The target is an IS200/IS605 family transposase from Candidatus Cloacimonadota.

Target sequence: MPKHSLKICWFHIIWSTKNRIPFFQDKKKCVQVTKIIKNICLENNIYFKIGHINPEHIHILVDLPVDLTIKRMMQLIKGISSHTINESLMFKQKFSWARGYAAFSVSESQLDKVIHYIKNQDEHHRRMSFREEWELFCRKYLETVKTVKVATSSKIPPDESGG

Starting minibinder: EDEDLFFLFFMFFEFMPMLFYLGIENPEEIMEQMMEGFEEFLENGEDEFEIQFKFKNKKGGKQHIKFVFSLDDDGEDLDDELQ

Modelled complex:
Amino acid sequence: MPKHSLKICWFHIIWSTKNRIPFFQDKKKCVQVTKIIKNICLENNIYFKIGHINPEHIHILVDLPVDLTIKRMMQLIKGISSHTINESLMFKQKFSWARGYAAFSVSESQLDKVIHYIKNQDEHHRRMSFREEWELFCRKYLETVKTVKVATSSKIPPDESGG
Amino acid sequence: EDEDLFFLFFMFFEFMPMLFYLGIENPEEIMEQMMEGFEEFLENGEDEFEIQFKFKNKKGGKQHIKFVFSLDDDGEDLDDELQ
């Protein structure tokens, strides 16, 4: 059996519950799900550095072994955890993850900053509800689009020469 | 539609602060590239896209961020196999 490389491949990964249902409002269940995910990682030689469970989405920071793809790792984490959660009857309704995930590479020099970001998820969301942040984002984005469109309307479009 | 905007908000709300912590000089340019890539991804009907960003931090060093987004639903088929 080949030995694993000692390469370090940090990924910050985010995914959510199906239809963003806030299954994880109870902190006791957050602890249980974190344990489930840690055990899956341990059994598959995935180093689990830190995680945070919000009511409807999850952050983890992991070191991905060289013999697994991100896709395979997520199949294992999401598939086994969903199964284990339902088998334990943790919720009254069937639990499911949403389709998809986002993963970002993290360099060694950035690691401490990403860890700090994940640790402060509760503080970040406590100051402003998700709905309030969504409304603020939409307003800012729409204002940016309007500003660009007004500037384009009052000027001849720039020539994109180059080449 | 609303789910696409939610994903984009999720990217801006979670990803943008991370870019700031990393000291990225031009986060708006990275976000613009992300938006263009995401729109093409949705139009092509693919289940996964990967994009790499090359940029300079505020100290002038070059950095790479590898981003992977997948809509390939990856857990439920495996659940049946793992028993």
């Amino acid at each position: 059996m080949p030995k694993h490389s000692l390469k370090i491949c940090w990924f910050h990964i985010i995914w959510s519950t199906k239809n963003r249902i806030p299954f994880f409002q109870d902190k006791k269940k957050c602890v249980q799900v974190t344990k489930i995910i840690k055990n899956i990682c341990l059994e598959n030689n995935i180093y689990f550095k830190i995680g945070h469970i919000n009511p409807e989405h999850i952050h983890i920071l992991v070191d991905l072994p060289v013999d697994l793809t991100i896709k395979r790792m997520m199949q294992l984490i999401k598939g086994i955890s969903s199964h284990t959660i339902n088998e334990s009857l943790m919720f009254k309704q069937k639990f499911s993850w949403a389709r998809g995930y986002a993963a970002f590479s993290v360099s060694e020099s950035q690691l401490d900053k990403v860890i700090h970001y994940i640790k402060n998820q509760d503080e970040h969301h406590r100051r402003m509800s998700f709905r309030e942040e969504w409304e603020l984002f939409c307003r800012k984005y729409l204002e940016t689009v309007k500003t660009v469109k007004v500037a384009t309307s009052s000027k001849i479009p720039p020539d994109e020469s180059g080449g | 539609e609303d789910e696409d905007l939610f994903f984009l908000f999720f990217m801006f709300f979670e990803f943008m602060p991370m870019l700031f912590y990393l000291g990225i000089e031009n986060p708006e340019e990275i976000m613009e590239q992300m938006m263009e890539g995401f729109e093409e991804f949705l139009e092509n009907g693919e289940d996964e896209f990967e994009i790499q960003f090359k940029f300079k931090n505020k100290k002038g060093g070059k950095q790479h961020i590898k981003f992977v987004f997948s809509l390939d639903d990856d857990g439920e088929d495996l659940d049946d196999e793992l028993q």

All the structures and binding outcomes here are predicted by computer, and none has been measured in a lab.

Against the target, F9M/M35A/L71I makes for an essentially unchanged binder in the predictions. In the binder's first helix, M9 keeps the phenylalanine's contacts with target W134 and F137 but loses F130 and E133. The binder's F10 picks up target F130, and A35 in its second helix meets target Y141, which may compensate. The parent sequence, meaning the best design so far, stays as it is.

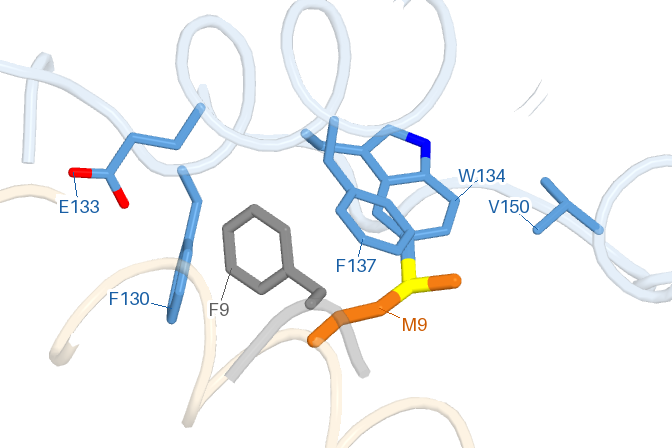
F9M with target F130, E133, W134, F137 and V150, showing the old side chain in gray, the new one in orange and target residues in blue. These views use one predicted model apiece and draw its polar contacts as dashes; the text follows the consensus of the predictions, so the two can differ.

I'd call E48Q/L78I neutral for predicted binding. The binder gives up a faint contact between E48 and target K71, while I78 in its third helix settles against target Q75, which the leucine only grazed. Neither mutation is kept.

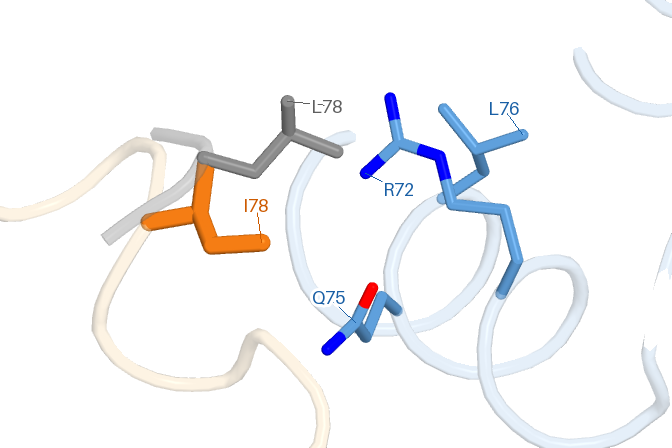
L78I beside target R72, Q75 and L76.

With F13A/S70E/D79T, the binder is expected to hold the target about as strongly, so the parent sequence stands. Its new E70 forms a salt bridge with target K71, while its D72 switches from K71 to target K78. Binder A13 still reaches target E133, suggesting that the ring there is dispensable.

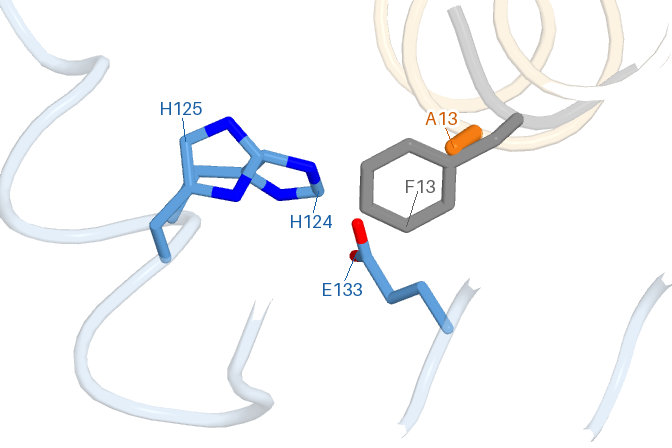
F13A with target H124, H125 and E133.

E14R/L22K/D47Q makes for a binder of much the same modelled strength and is set aside. Reversing the charge at binder position 14 trades hydrogen bonds to target H57, H59 and Y117 for a salt bridge to E133, close to the like charge of target R126. The binder also shifts, and its E3 and D4 pair with target R20, perhaps offsetting the losses.

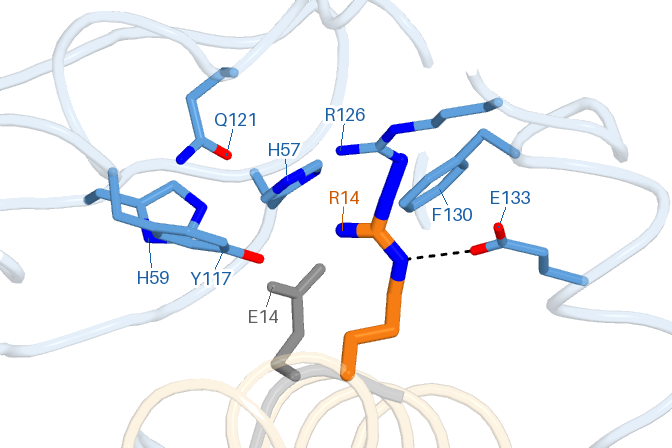
E14R among target H57, H59, Y117, R126, F130 and E133.

I'd call S70A/G75N a predicted winner for binding the target. On the binder's second strand, A70 keeps the serine's backbone hydrogen bond and packing with target Y101, so the hydroxyl seems unnecessary. Binder N75 has no steady partner, while nearby D72 leaves target K71 for K78 and gains contacts with R99 and Y101. That rearrangement may explain the gain, though neither mutation can be credited alone. Both enter the parent sequence.

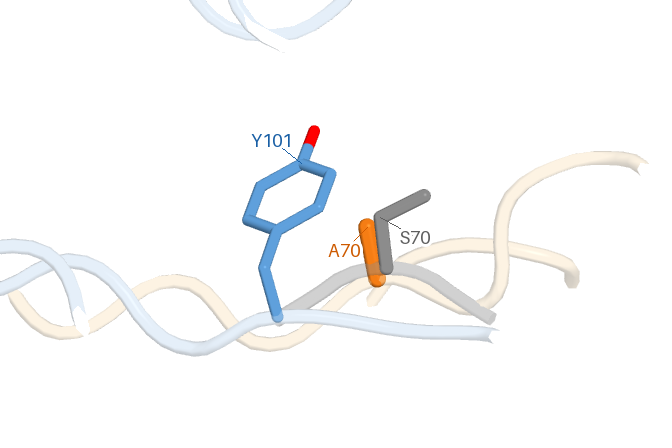
S70A next to target Y101.

If this new parent takes E3D/D72L/L82M, it is predicted to bind about as strongly. In the binder's loop, L72 gives up the salt bridge to target K78 and lies against K71, M74, Q75, K78 and Y101. Elsewhere, binder Q63 loses its hydrogen bond to target Q110, and M82 only brushes target H83. Gains and losses may cancel, and the mutant is dropped.

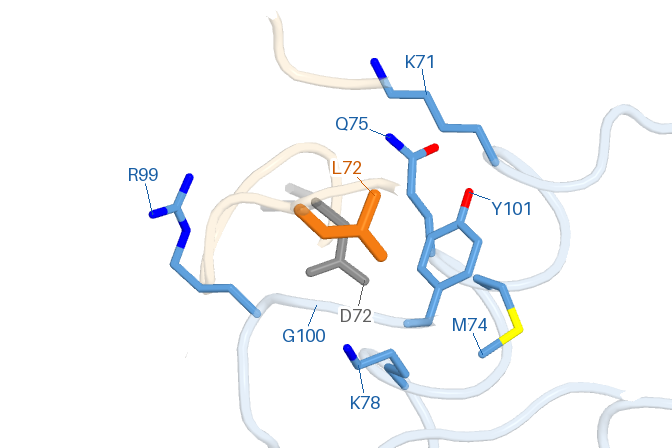
D72L with target K71, M74, Q75, K78, R99 and Y101.

Against the target, F13M/M31F/Q63T makes for no real change in computed binding. Binder F31 reaches target F137 and Y141, where methionine had no lasting contact, but M13 loses the old ring's contact with target F130. Binder T63 preserves the hydrogen bond to target Q110. The parent sequence carries on.

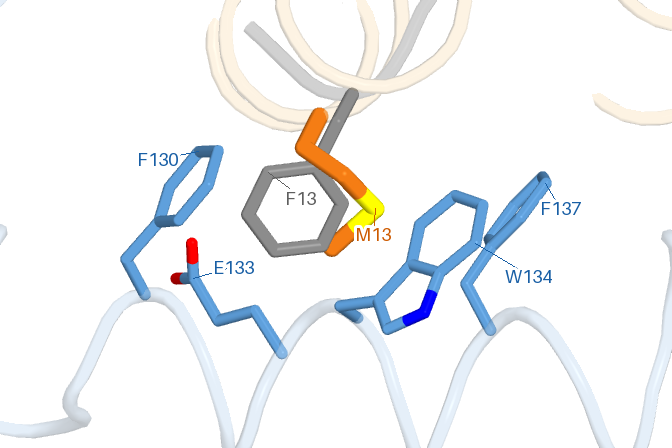
F13M facing target F130, E133, W134 and F137.

Going by the predictions, I'd call V68I/D72L/D79E a winner. Binder I68 keeps the backbone pairing with target A103, and L72 again swaps a salt bridge for broad packing. The longer E79 reaches target G79 and H83 and hydrogen-bonds to S82, where aspartate had no steady hold. The binder's N75 now bonds to target S82 and the backbone of W97. Since D72L also appeared in a neutral mutant, any benefit from it probably depends on its companions. All three mutations are carried forward.

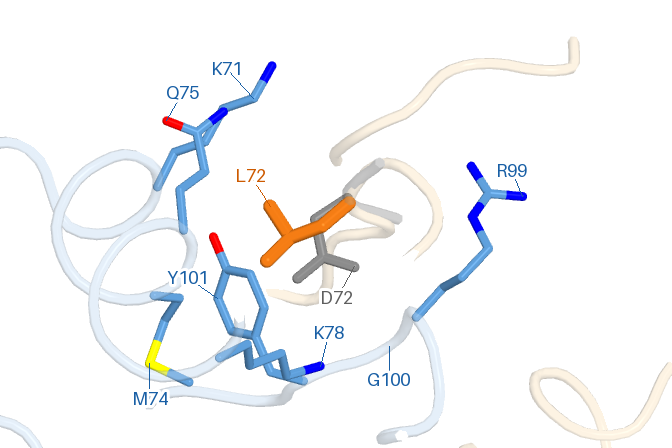
D72L amid target K71, M74, Q75, K78, R99 and Y101.

If the binder is changed by F15M/K66R/F69K, it is predicted to bind far less strongly. In the parent sequence, F15 rests against target F104, K66 pairs with the backbone of target S105, and F69 skims target Y101. The mutant cannot be placed reliably on the target, so there are no new contacts to explain the result. Removing both aromatic rings may undermine the binder's fold or its interface. The mutant is discarded.

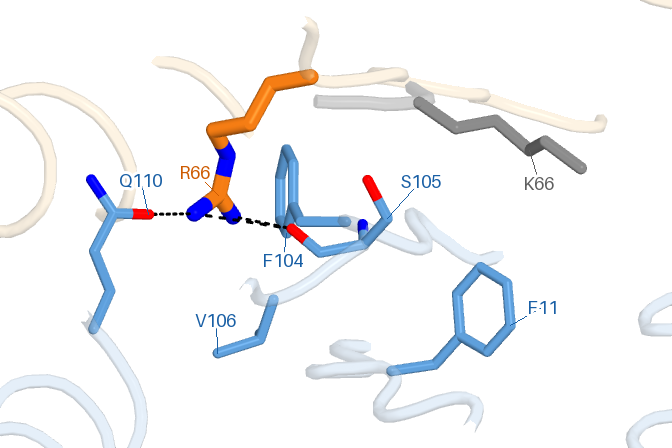
K66R with target F11, F104, S105, V106 and Q110.

D4Y/Y21E makes for a binder predicted to match its parent, and it is not kept. Binder Y21 leans on target K113 and Y117, whereas E21 only grazes them, despite having the charge to complement the lysine. Binder Y4 adds just a glancing contact with target V145.

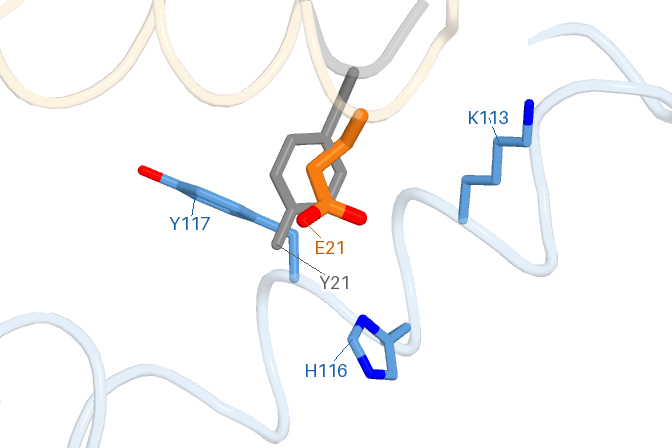
Y21E near target K113, H116 and Y117.

I'd call F15D/K66H a loser for modelled binding. Binder H66 retains the backbone bonds to target S105, but D15 puts a charge beside target F104, where a ring used to sit. Although it hydrogen-bonds to target Y117, the binder shifts, and its F9 and F12 lose target W134 and F137, respectively. A carboxylate may be costly on this oily surface. The parent sequence stays.

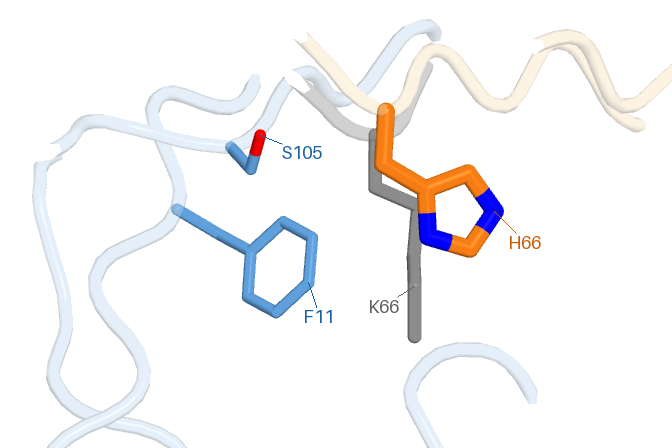
K66H beside target F11 and S105.

Given L5V/L72Y, the binder is expected to hold the target less strongly. Its Y72 still touches target K71 and hydrogen-bonds to Y101, but loses the leucine's packing with M74, Q75 and K78 and its backbone bonds to R99. The ring may be too bulky for this spot. Binder V5 also loses target W134 and the pose moves, so the cause could be shared. Neither mutation survives.

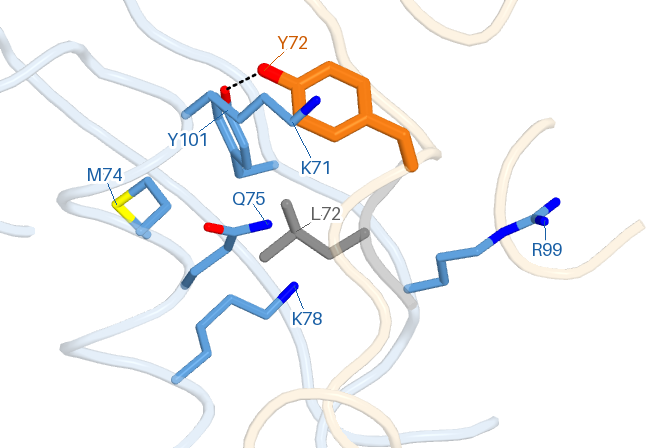
L72Y with target K71, M74, Q75, K78, R99 and Y101.

Against the target, E3R/L82A makes for a roughly unchanged binder in the predictions. Trimming binder L82 removes its contacts with target L76 and G79, and binder R3 finds no steady partner. In the shifted pose, binder D2 meets target A98 and R99, possibly making up the difference. The parent sequence is retained.

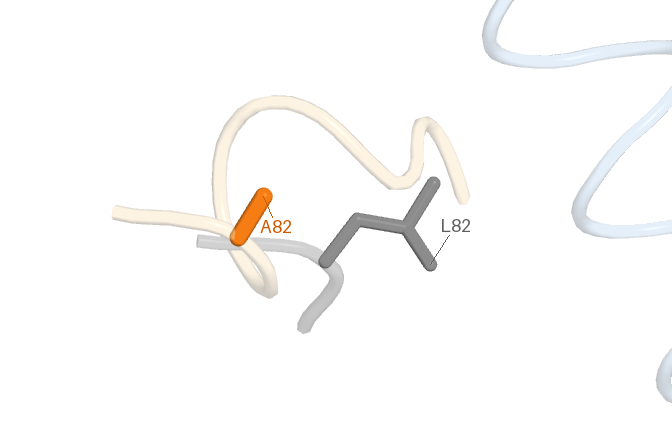
L82A, with the old binder laid onto the new pose and no target residue near enough to draw.

I'd call F6K/P17K/L82F a winner for predicted binding. Binder F82 keeps the leucine's contacts with target L76 and G79 and extends to R72, Q75 and I80, a helical surface that plausibly suits a broad ring. Binder K6 gives up target I14, W15 and S16, while K17 meets target F130 and replaces a proline that may have strained the first helix. The pose shifts too, bringing binder M11 onto target I14 and binder F20 onto target F130. The credit cannot be divided, and all three join the parent sequence.

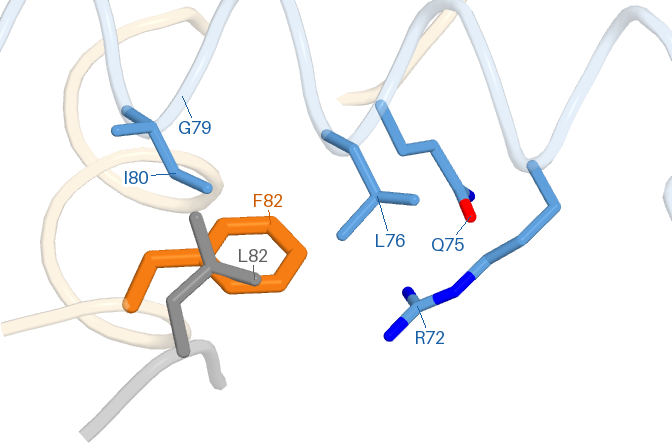
L82F against target R72, Q75, L76, G79 and I80.

If this binder takes L5V/F15E, it is predicted to bind less strongly. Its E15 hydrogen-bonds to target H12 and touches I14, but the packing against F104 is gone, and binder V5 merely brushes target L142. As with aspartate, a new hydrogen bond seems a poor exchange for the ring at position 15. The mutant is left behind.

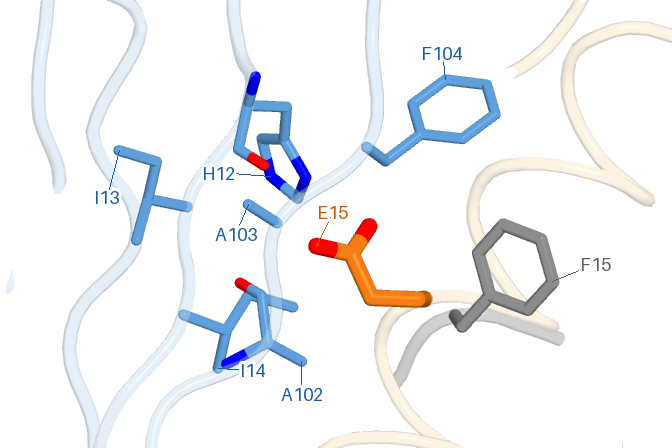
F15E among target H12, I14, A102 and F104.

F13K/M31K makes for a better predicted binder and becomes the parent sequence. Both binder lysines stay against target W134, and K31 also keeps target F137, though each touches less of the target than the residue it replaces. Elsewhere, binder L5 gains target V145 and binder Y21 gains target K113. Lysine can lay its carbon chain along an aromatic ring while keeping its charge in water, which may help, but the contacts alone don't settle the reason.

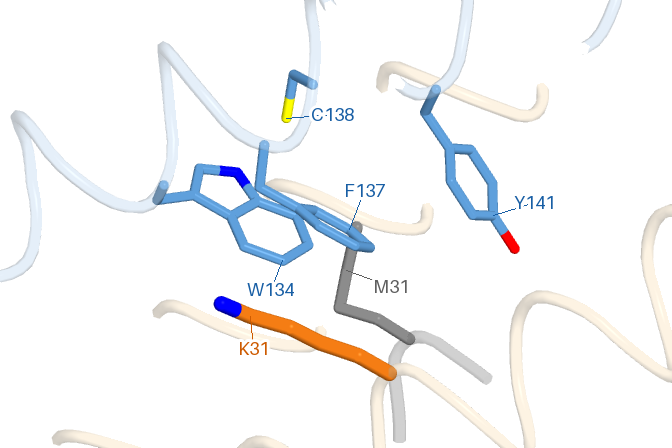
M31K with target W134, F137, C138 and Y141.

I'd call L5V/F7T/F15E a heavy loser for computed binding, and it is not kept. Binder F7 lies across target W15, S16, G100 and Y101, while the small, polar T7 instead hydrogen-bonds to target R20 and touches A98. Binder V5 loses target V145, and E15 brings a charge against target F104. The drop is larger than with L5V/F15E, which suggests that F7 matters, although the parent sequence differs between those two mutants.

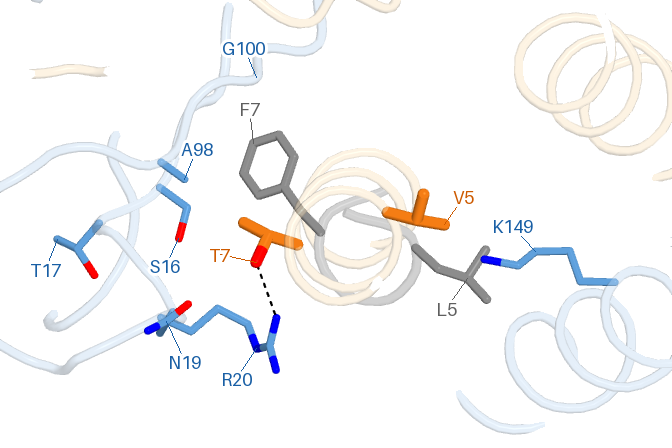
F7T and L5V with target S16, N19, R20, A98, G100 and K149.

The best design overall combines S70A/G75N, V68I/D72L/D79E, F6K/P17K/L82F and F13K/M31K. It is predicted to bind far better than the starting minibinder, with a confidently modelled interface.

Final sequence: EDEDLKFLFFMFKEFMKMLFYLGIENPEEIKEQMMEGFEEFLENGEDEFEIQFKFKNKKGGKQHIKFIFALLDDNEDLEDEFQ

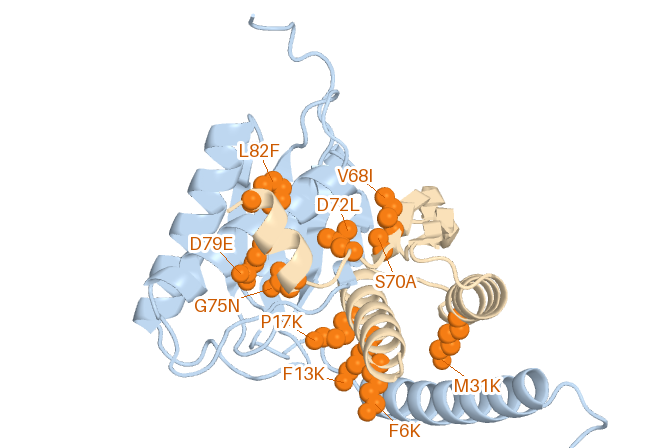
The final complex, with the target in pale blue, the binder in pale orange and side chains that differ from the start as orange spheres.

The predictions favor a binder that pairs a strand with the target's own, using the backbone of binder positions 66, 68 and 70 against target S105, A103 and Y101. That pairing tolerates several side chains, with lysine, isoleucine and alanine in the best design. Alongside it, the first helix appears to need aromatic rings at F7, over target W15 and Y101, and at F15, against target F104.

Beyond the strand, the favored combination is leucine at binder position 72, hydrogen-bonding N75 and E79 near target S82, and a large hydrophobic F82 over target L76 and I80. The target's aromatic helix takes binder F9 and F12 around Y141, and accepts long lysines from binder positions 13 and 31 beside W134.

The predictions argue most consistently against replacing binder F15, as the mutants with an acid or methionine there all fared worse. They also counsel against a small polar residue at binder position 7, tyrosine at 72, valine at 5 and the combination F15M/K66R/F69K. Every mutation was tried alongside others, so these position-by-position preferences remain inferences.